# A nanobody against a bacterial winged helix-turn-helix regulator

The target was a bacterial winged helix-turn-helix transcriptional regulator.

Target sequence: MHDDPNATCPVARALDLIGDRWSLLIVRDAFDGVHRFSDFQRSLGMSRSMLSQRLQALQESGVLAQQPAVDGSRYHDYVLTPKGQALFTLVVALRQWGEA

Starting nanobody, numbered sequentially along the chain: QVQLQESGGGLVQAGGSLRLSCAASGSISDGTYAGWYRQAPGKQREFVAISKNGITDYAGSVKGRFTISRDNAKNTVYLQMNSLEPEDTAVYYCNVLRYMRLYWGQGTQVTVSA

In silico complex, binder last:
Amino acid sequence: MHDDPNATCPVARALDLIGDRWSLLIVRDAFDGVHRFSDFQRSLGMSRSMLSQRLQALQESGVLAQQPAVDGSRYHDYVLTPKGQALFTLVVALRQWGEA
Amino acid sequence: QVQLQESGGGLVQAGGSLRLSCAASGSISDGTYAGWYRQAPGKQREFVAISKNGITDYAGSVKGRFTISRDNAKNTVYLQMNSLEPEDTAVYYCNVLRYMRLYWGQGTQVTVSA
């Protein structure tokens, strides 16, 4: 812990995890039932490299987890953990503000 | 595993009302994400209404006309649809998020005639 004035601020800590362009859009899509890498890529128009980096970061922070696909394929689904589900209120606030 | 069964769809004249029900085979709580989505022929599935922890939100096209509600003691989610328009014609699906998985129903058809 250095003399960073935001080191203890909960908003700053949240922004360190989800403050980029894509993370909350990924979380929104996951609430809407998007779970597969290729479906996120199609929905968001992200490069493969950028989507891979953001999904990895969301997994490492505990927002998403991988689990076996529900359709029985060898692919894995990205799903919201309880920590990720707690972002519901923030996603709703963003949607409502953006609609205004 | 959670099974969801929608009911209450049907044919109704424009201006009418329907109440959709979604019965879950497992318990749900205020913290359980629940939602209604719809898909018209040839269109993508679209968000209609969502609820979690007493917070609700609605697609702009249905705001003021549709109301999501739930009865957790009955493990049931509802969608009250008032002032229906022909553009509301679609298959309506409910979902819940439980055990880190979104479960979907098979859908119920709503058809609104002019």
């Amino acid at each position: 812990m250095h003399d960073d004035p935001n080191a203890t601020c909960p908003v700053a800590r949240a922004l360190d995890l989800i403050g980029d362009r894509w993370s909350l859009l990924i979380v929104r899509d996951a609430f809407d039932g998007v779970h597969r890498f290729s479906d996120f890529q199609r929905s968001l128009g992200m490069s493969r490299s950028m989507l891979s980096q953001r999904l990895q970061a969301l997994q490492e922070s505990g927002v998403l987890a991988q689990q076996p696909a529900v359709d029985g394929s060898r692919y894995h689904d990205y799903v919201l953990t309880p920590k990720g589900q707690a972002l519901f209120t923030l996603v709703v606030a963003l949607r409502q503000w953006g609609e205004a | 595993q959670v099974q969801l069964q929608e009911s209450g769809g049907g044919l109704v004249q424009a201006g009418g009302s329907l109440r959709l029900s979604c019965a879950a085979s497992g318990s749900i709580s205020d913290g359980t994400y629940a939602g209604w989505y719809r898909q018209a022929p040839g269109k993508q599935r679209e968000f209609v209404a969502i609820s979690k922890n007493g917070i609700t939100d609605y697609a702009g096209s249905v705001k003021g006309r549709f109301t999501i509600s739930r009865d957790n003691a009955k493990n049931t989610v509802y969608l009250q649809m008032n002032s229906l328009e022909p553009e509301d014609t679609a298959v309506y699906y409910c979902n819940v998020l439980r055990y880190m998985r979104l479960y979907w129903g098979q859908g119920t058809q709503v058809t609104v005639s002019a």

All structures and binding outcomes were predictions from modeled complexes, not measurements.

## CDR1 and CDR2 against the target's helices

With Tyr33→Val/Lys52→Trp, predicted affinity fell sharply. In the starting design, which served as the first template, binder Tyr33 hydrogen-bonded to the backbone of target Phe31 and lay against Phe31 and Phe88, while binder Lys52 rested on target Gln85 and Phe88. The variant could not be placed reliably. Valine has neither tyrosine's reach nor its hydroxyl, although the bulky tryptophan may also have been responsible.

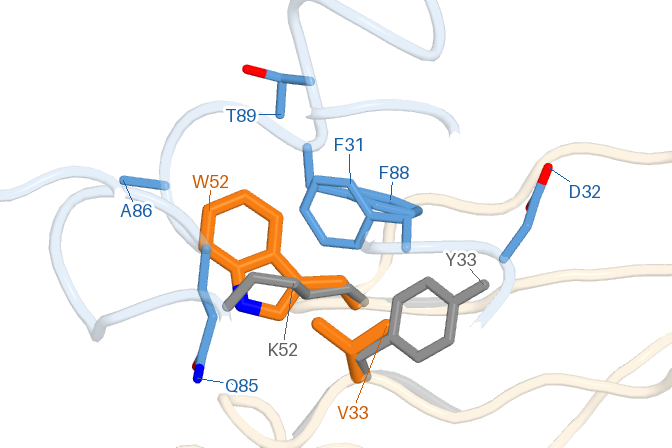
Lys52→Trp and Tyr33→Val near target Phe31, Gln85 and Phe88, with old side chains gray, new ones orange and target residues blue. Dashes in these pictures mark polar contacts in a single prediction; the text counts only contacts that most of the models share.

The binder bearing Asp57→Gly/Leu102→Glu fell far below the template in the predictions. Binder Asp57 had formed a salt bridge with target Arg95, hydrogen-bonded to Gln96 and touched Val92, side-chain interactions that glycine cannot supply. Binder Leu102 had only grazed target Ala30, Phe31, Gly33 and His35. No dependable complex emerged, and the lost aspartate seemed the likelier cause.

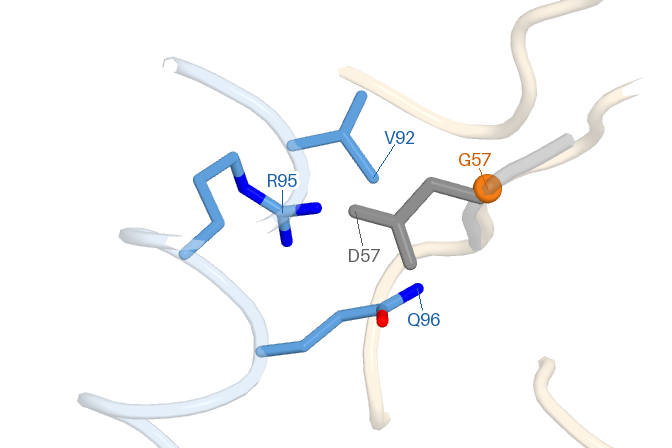
Asp57→Gly overlaid on the template's pose, beside target Val92, Arg95 and Gln96.

Lys52→Tyr/Ile55→Gly greatly lowered modeled binding. Binder Ile55 had covered target Phe88, Thr89 and Val92, a largely nonpolar surface suited to a branched hydrocarbon. Glycine would leave that patch bare, and tyrosine might crowd the lysine's place by target Gln85, but the variant's position was too uncertain to tell.

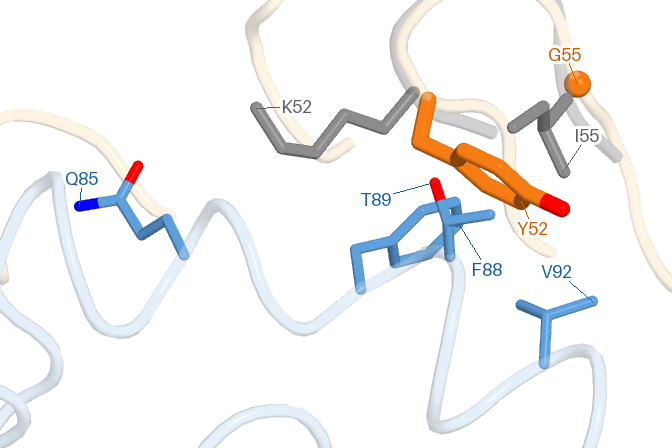
Lys52→Tyr and Ile55→Gly overlaid on the template's pose, with target Gln85, Phe88, Thr89 and Val92.

Swapping in Ile50→Trp/Asp57→Asn left a much weaker predicted binder, with no settled orientation. Binder Ile50 had leaned on target Phe88, where a tryptophan may not fit. Asparagine kept the shape of binder Asp57 but gave up the charge that paired with target Arg95. The starting design remained the template.

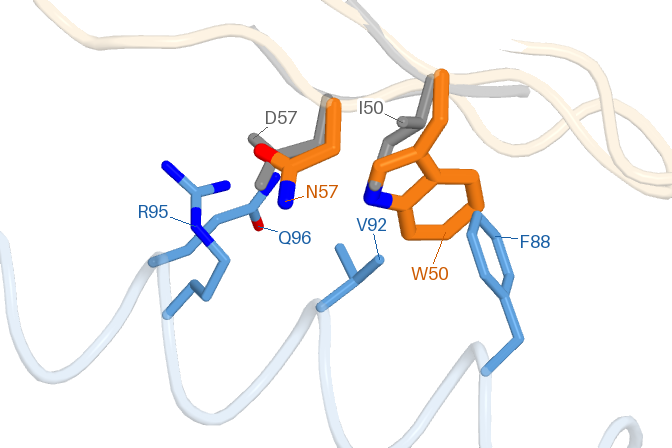
Asp57→Asn and Ile50→Trp overlaid on the template's pose, with target Phe88, Val92, Arg95 and Gln96.

## CDR3 at the loops and strands, and the neighboring helical face

With Ala59→Trp/Leu102→Thr, predicted affinity rose. Where the leucine had merely brushed the surface, binder Thr102 sat against target His35 and hydrogen-bonded to it, a natural pairing of a small hydroxyl side chain with an imidazole. Binder Leu97 also gained contact with target Leu80. Binder Ala59 had lightly touched target Arg95, and Trp59 found no lasting partner, so the contacts pointed toward the threonine, though neither change was tested alone. Both were carried forward in the new template.

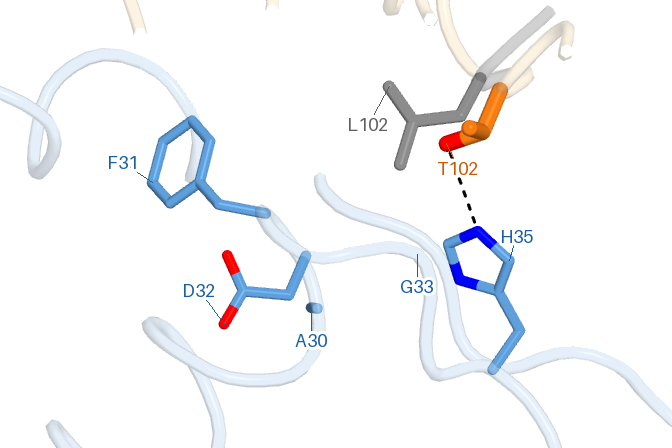
Leu102→Thr beside target Ala30, Phe31, Asp32, Gly33 and His35.

The variant carrying Leu97→Ser/Arg101→Phe was predicted to do far worse than this template. Binder Leu97 had nestled among target Phe31, Leu80 and Gln85, and binder Arg101 had lain against target Val70. A small polar serine would probably fill the leucine's space poorly, but without a trustworthy complex its effect could not be separated from the phenylalanine's.

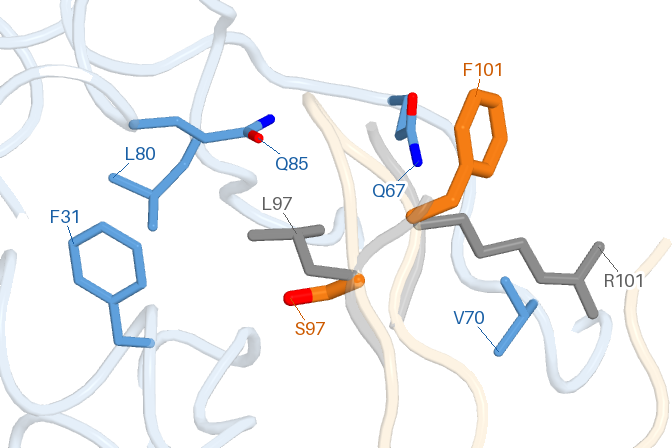
Leu97→Ser and Arg101→Phe overlaid on the template's pose, with target Phe31, Val70, Leu80 and Gln85.

Tyr33→Pro/Ala34→Val/Asp57→Tyr/Met100→Thr lowered computed binding. Binder Pro33 lost the hydrogen bond to target Phe31 and hardly reached the surface, while binder position 34 made no stable contact before or after. Binder Tyr57 hydrogen-bonded to target Glu99 but forfeited the Arg95 salt bridge and the Gln96 hydrogen bond. Binder Thr100 added a side-chain hydrogen bond to target Gln67 while losing methionine's contacts with Thr81 and Pro82. Binder Phe47 and Leu97 also lost packing, so the new hydrogen bonds apparently did not repay the cost.

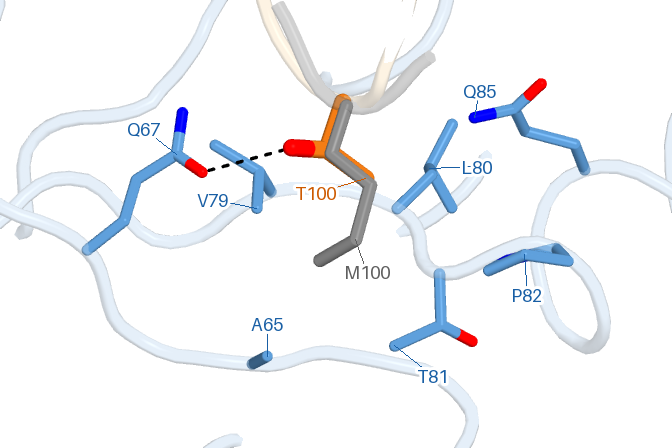
Met100→Thr among target Gln67, Val79, Thr81 and Pro82.

Introducing Tyr33→His/Ile50→Thr/Asp57→Glu/Met100→Val gave a far weaker binder in the model, with no reliable placement. The binder's side chains shrank at position 33 by target Phe31, at 50 by target Phe88, and at 100 by target Val79, Thr81 and Pro82, while the acid facing target Arg95 grew longer. Packing plausibly loosened in several places at once.

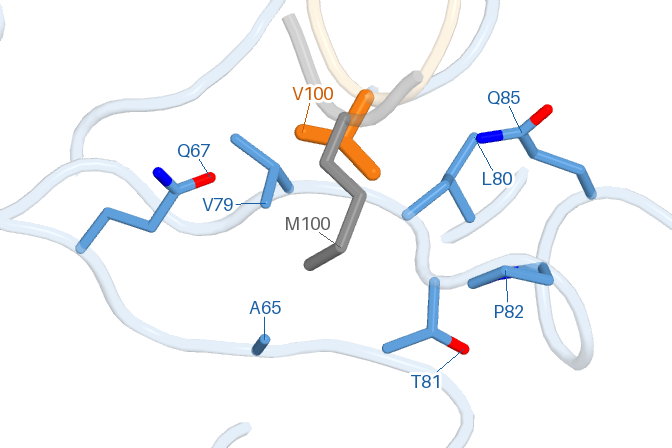
Met100→Val with target Gln67, Val79, Thr81 and Pro82.

With Asp57→Glu/Arg101→Asp, expected affinity dropped steeply, and the complex was poorly defined. In the template, binder Asp57 paired with target Arg95 but also sat near the like-charged target Glu99, so a longer acid might have spoiled the pairing or increased the repulsion. Alternatively, the fault lay at binder position 101, where a short acid replaced the long, positive side chain resting on target Val70.

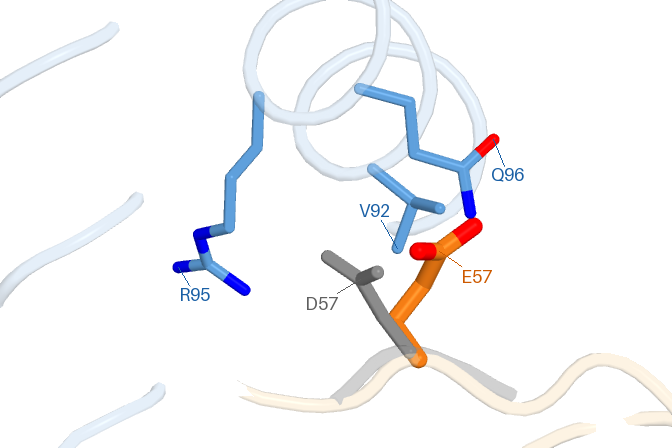
Asp57→Glu overlaid on the template's pose, facing target Val92, Arg95 and Gln96.

The binder bearing Tyr33→Leu/Lys52→Tyr/Ile55→Leu/Met100→Tyr badly underperformed the template in the predictions and found no convincing fit. Binder positions 33, 52 and 55 had all touched target Phe88, and leucine could not reproduce the hydrogen bond to target Phe31. A rigid ring also replaced the flexible methionine over target Val79. Hydrophobic character alone did not seem sufficient here.

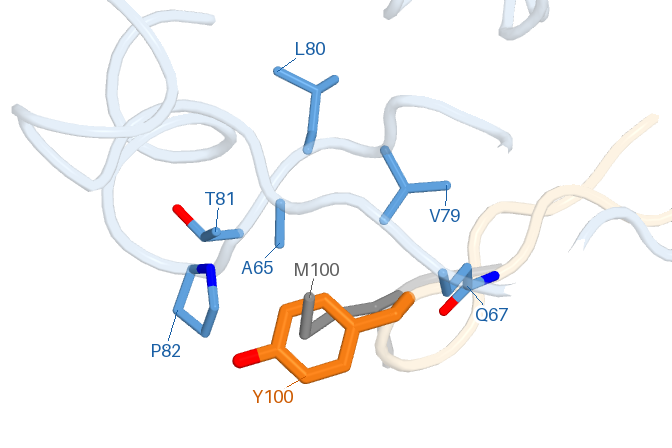
Met100→Tyr near target Gln67, Val79, Thr81 and Pro82.

Tyr33→Phe/Asp57→Asn reduced predicted binding. Binder Phe33 still lay against target Phe31 and Phe88 but, lacking the hydroxyl, made no hydrogen bond. Binder Asn57 touched target Val92 and Arg95 without the salt bridge or the bond to Gln96. Because much of the packing survived, the result suggested that these polar interactions mattered, though not which mattered most.

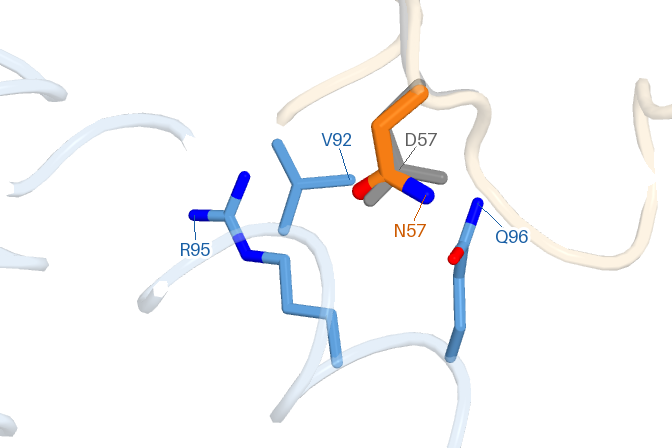
Asp57→Asn against target Val92, Arg95 and Gln96.

## CDR2 and CDR3 around target Phe31 and Phe88

Swapping in Ser51→Leu/Lys52→Met/Leu97→Tyr/Tyr99→His produced a stronger predicted binder. Binder Tyr97 gave up leucine's contact with target Phe31 but stayed against Leu80 and Gln85, and added a hydrogen bond to the Leu80 backbone. Binder Met52 let go of target Gln85 and remained on Phe88, offering the ring a flexible, uncharged neighbor. Binder Leu51, like the serine, only skimmed target Phe88, and binder His99 lost the backbone hydrogen bond that its predecessor had made to target Gln85.

Elsewhere, binder Asp57 and Thr102 settled against target Arg95 and Gly33 respectively, while binder Met100 left target Pro82. The new tyrosine bond was an attractive explanation, but no change was isolated. All four passed into the new template.

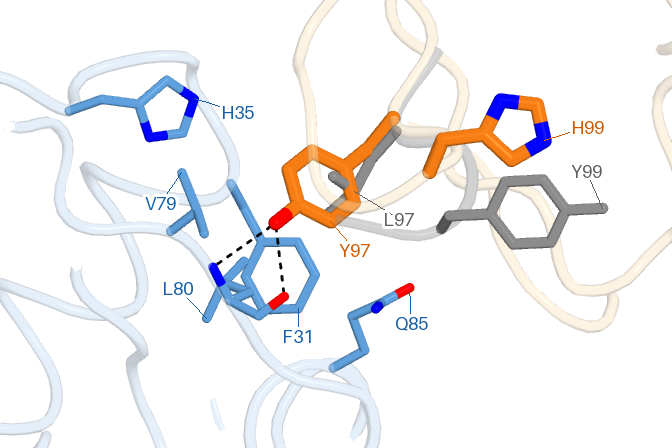
Leu97→Tyr and Tyr99→His with target Phe31, His35, Val79, Leu80 and Gln85.

With Leu51→Val/Asn95→Arg, modeled affinity decreased greatly. Binder Asn95 had scarcely reached target Phe31 and Asp32, whereas the new arginine hydrogen-bonded to the Phe31 backbone. Binder position 51 stayed marginal, and binder Met52 regained target Gln85. However, binder Tyr37 lost its hydrogen bond to target Asp32, and binder Arg101 and Thr102 came away from target Val70 and Gly33. The long arginine may have made its bond at its neighbors' expense.

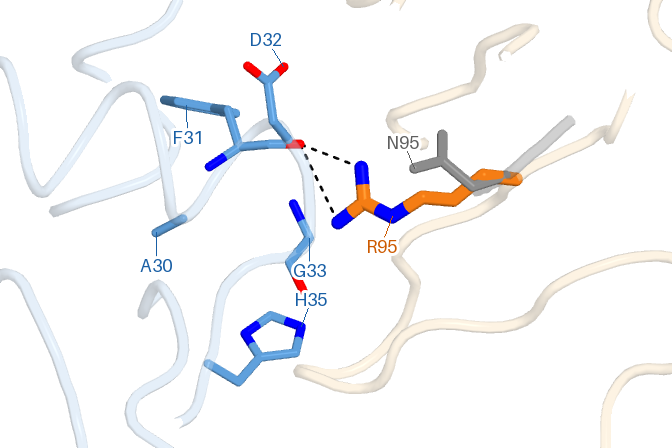
Binder Asn95→Arg beside target Phe31, Asp32, Gly33 and His35.

The variant carrying Leu51→Val/Met52→Trp trailed far behind the template in predicted binding and could not be positioned with confidence. Binder Met52 had lain on target Phe88, with binder Leu51 at the fringe. Since the preceding variant had kept a defined complex with the same valine, crowding by tryptophan was a reasonable suspicion, although the valine could have hurt in both.

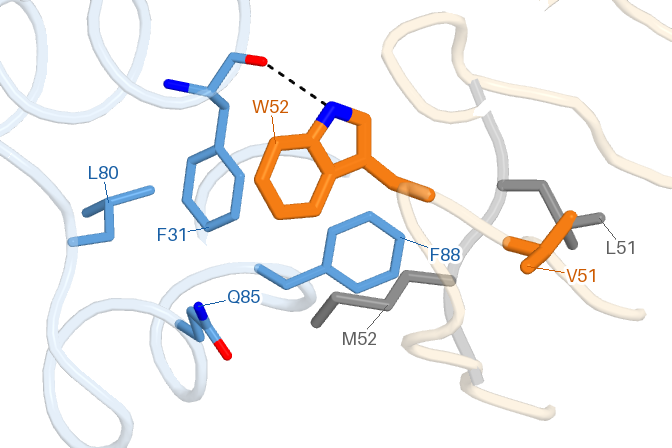
Met52→Trp and Leu51→Val near target Phe31, Leu80, Gln85 and Phe88.

Leu51→Lys/Ile55→Leu/Asp57→Tyr/Tyr97→Asn severely reduced computed binding, leaving no credible arrangement. The changes removed the acid paired with target Arg95 and the tyrosine bonded to target Leu80, reshaped the side chain over target Val92, and put a charge near target Phe88. Any of these could have contributed.

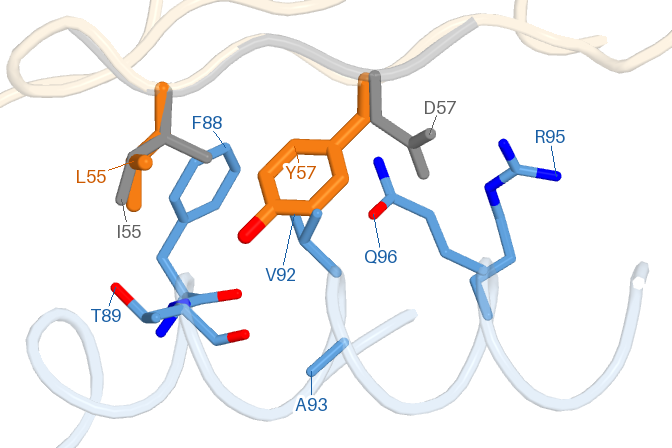
Asp57→Tyr and Ile55→Leu overlaid on the template's pose, with target Phe88, Thr89, Val92, Arg95 and Gln96.

Introducing Thr32→Ile/Leu51→Ser/Asp57→Tyr/Thr102→Gln left a much weaker predicted binder. Binder Gln102 kept a hydrogen bond to target His35 and added one to the Phe31 backbone, while binder Ile32 and Ser51 made no persistent contact. Binder Tyr57 lost the aspartate's interactions and only brushed target Thr89. Binder Tyr33 lost its bond to target Phe31, and the backbones of binder Tyr58 and Gly60 lost theirs to target Arg95 and Glu99, suggesting that this edge had slipped off the helix. The template was retained.

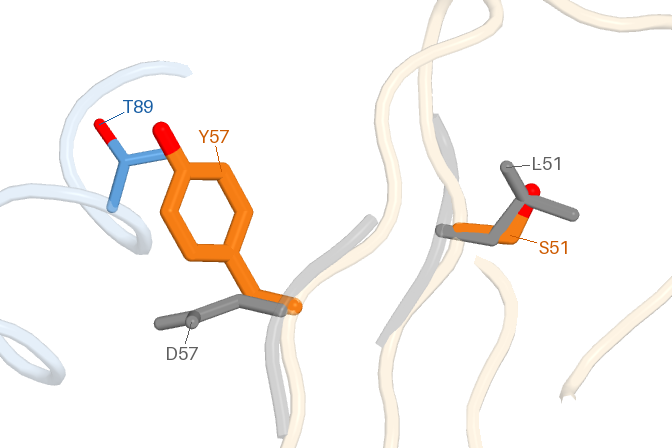
Asp57→Tyr and Leu51→Ser with target Thr89, the template overlaid on the variant's pose.

## The whole interface

The best design combined Ser51→Leu/Lys52→Met/Ala59→Trp/Leu97→Tyr/Tyr99→His/Leu102→Thr. It was predicted to be far better than the start, with a confidently modeled interface.

Final sequence: QVQLQESGGGLVQAGGSLRLSCAASGSISDGTYAGWYRQAPGKQREFVAILMNGITDYWGSVKGRFTISRDNAKNTVYLQMNSLEPEDTAVYYCNVYRHMRTYWGQGTQVTVSA

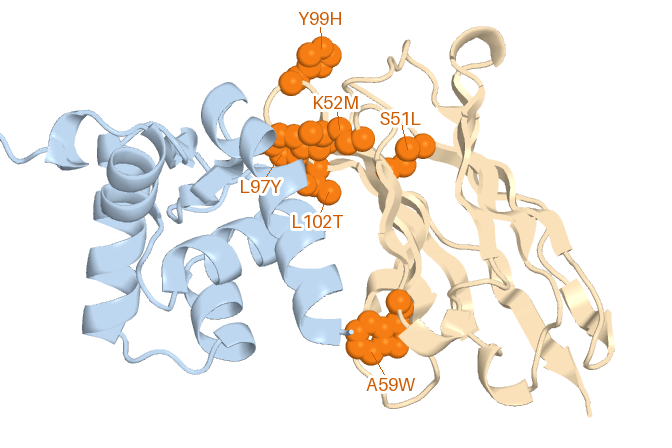
The final complex, with the target pale blue, the binder pale orange and side chains that differ from the start as orange spheres.

Along the target's helices, the predictions favored a binder with tyrosine at 33, supplying both a ring and a hydroxyl to target Phe31, and medium-sized nonpolar side chains at 50, 52 and 55 around target Phe88. They favored a short acid at binder position 57 for target Arg95 and Gln96, supported by the framework's Tyr37 on target Asp32 and Phe47 on target Arg95. In CDR3, the preferred set was Tyr97 bonding to the backbone of target Leu80, the long Met100 and Arg101 over target Val79 and Val70, and a small polar Thr102 at target His35.

The predictions went against every variant that replaced binder Tyr33 or Asp57, put an aromatic ring at 52 or placed a small polar residue at 97, although these changes always came with others. They also disfavored variants that gained a hydrogen bond while giving up the established ones to target Phe31, Asp32 or Gln96.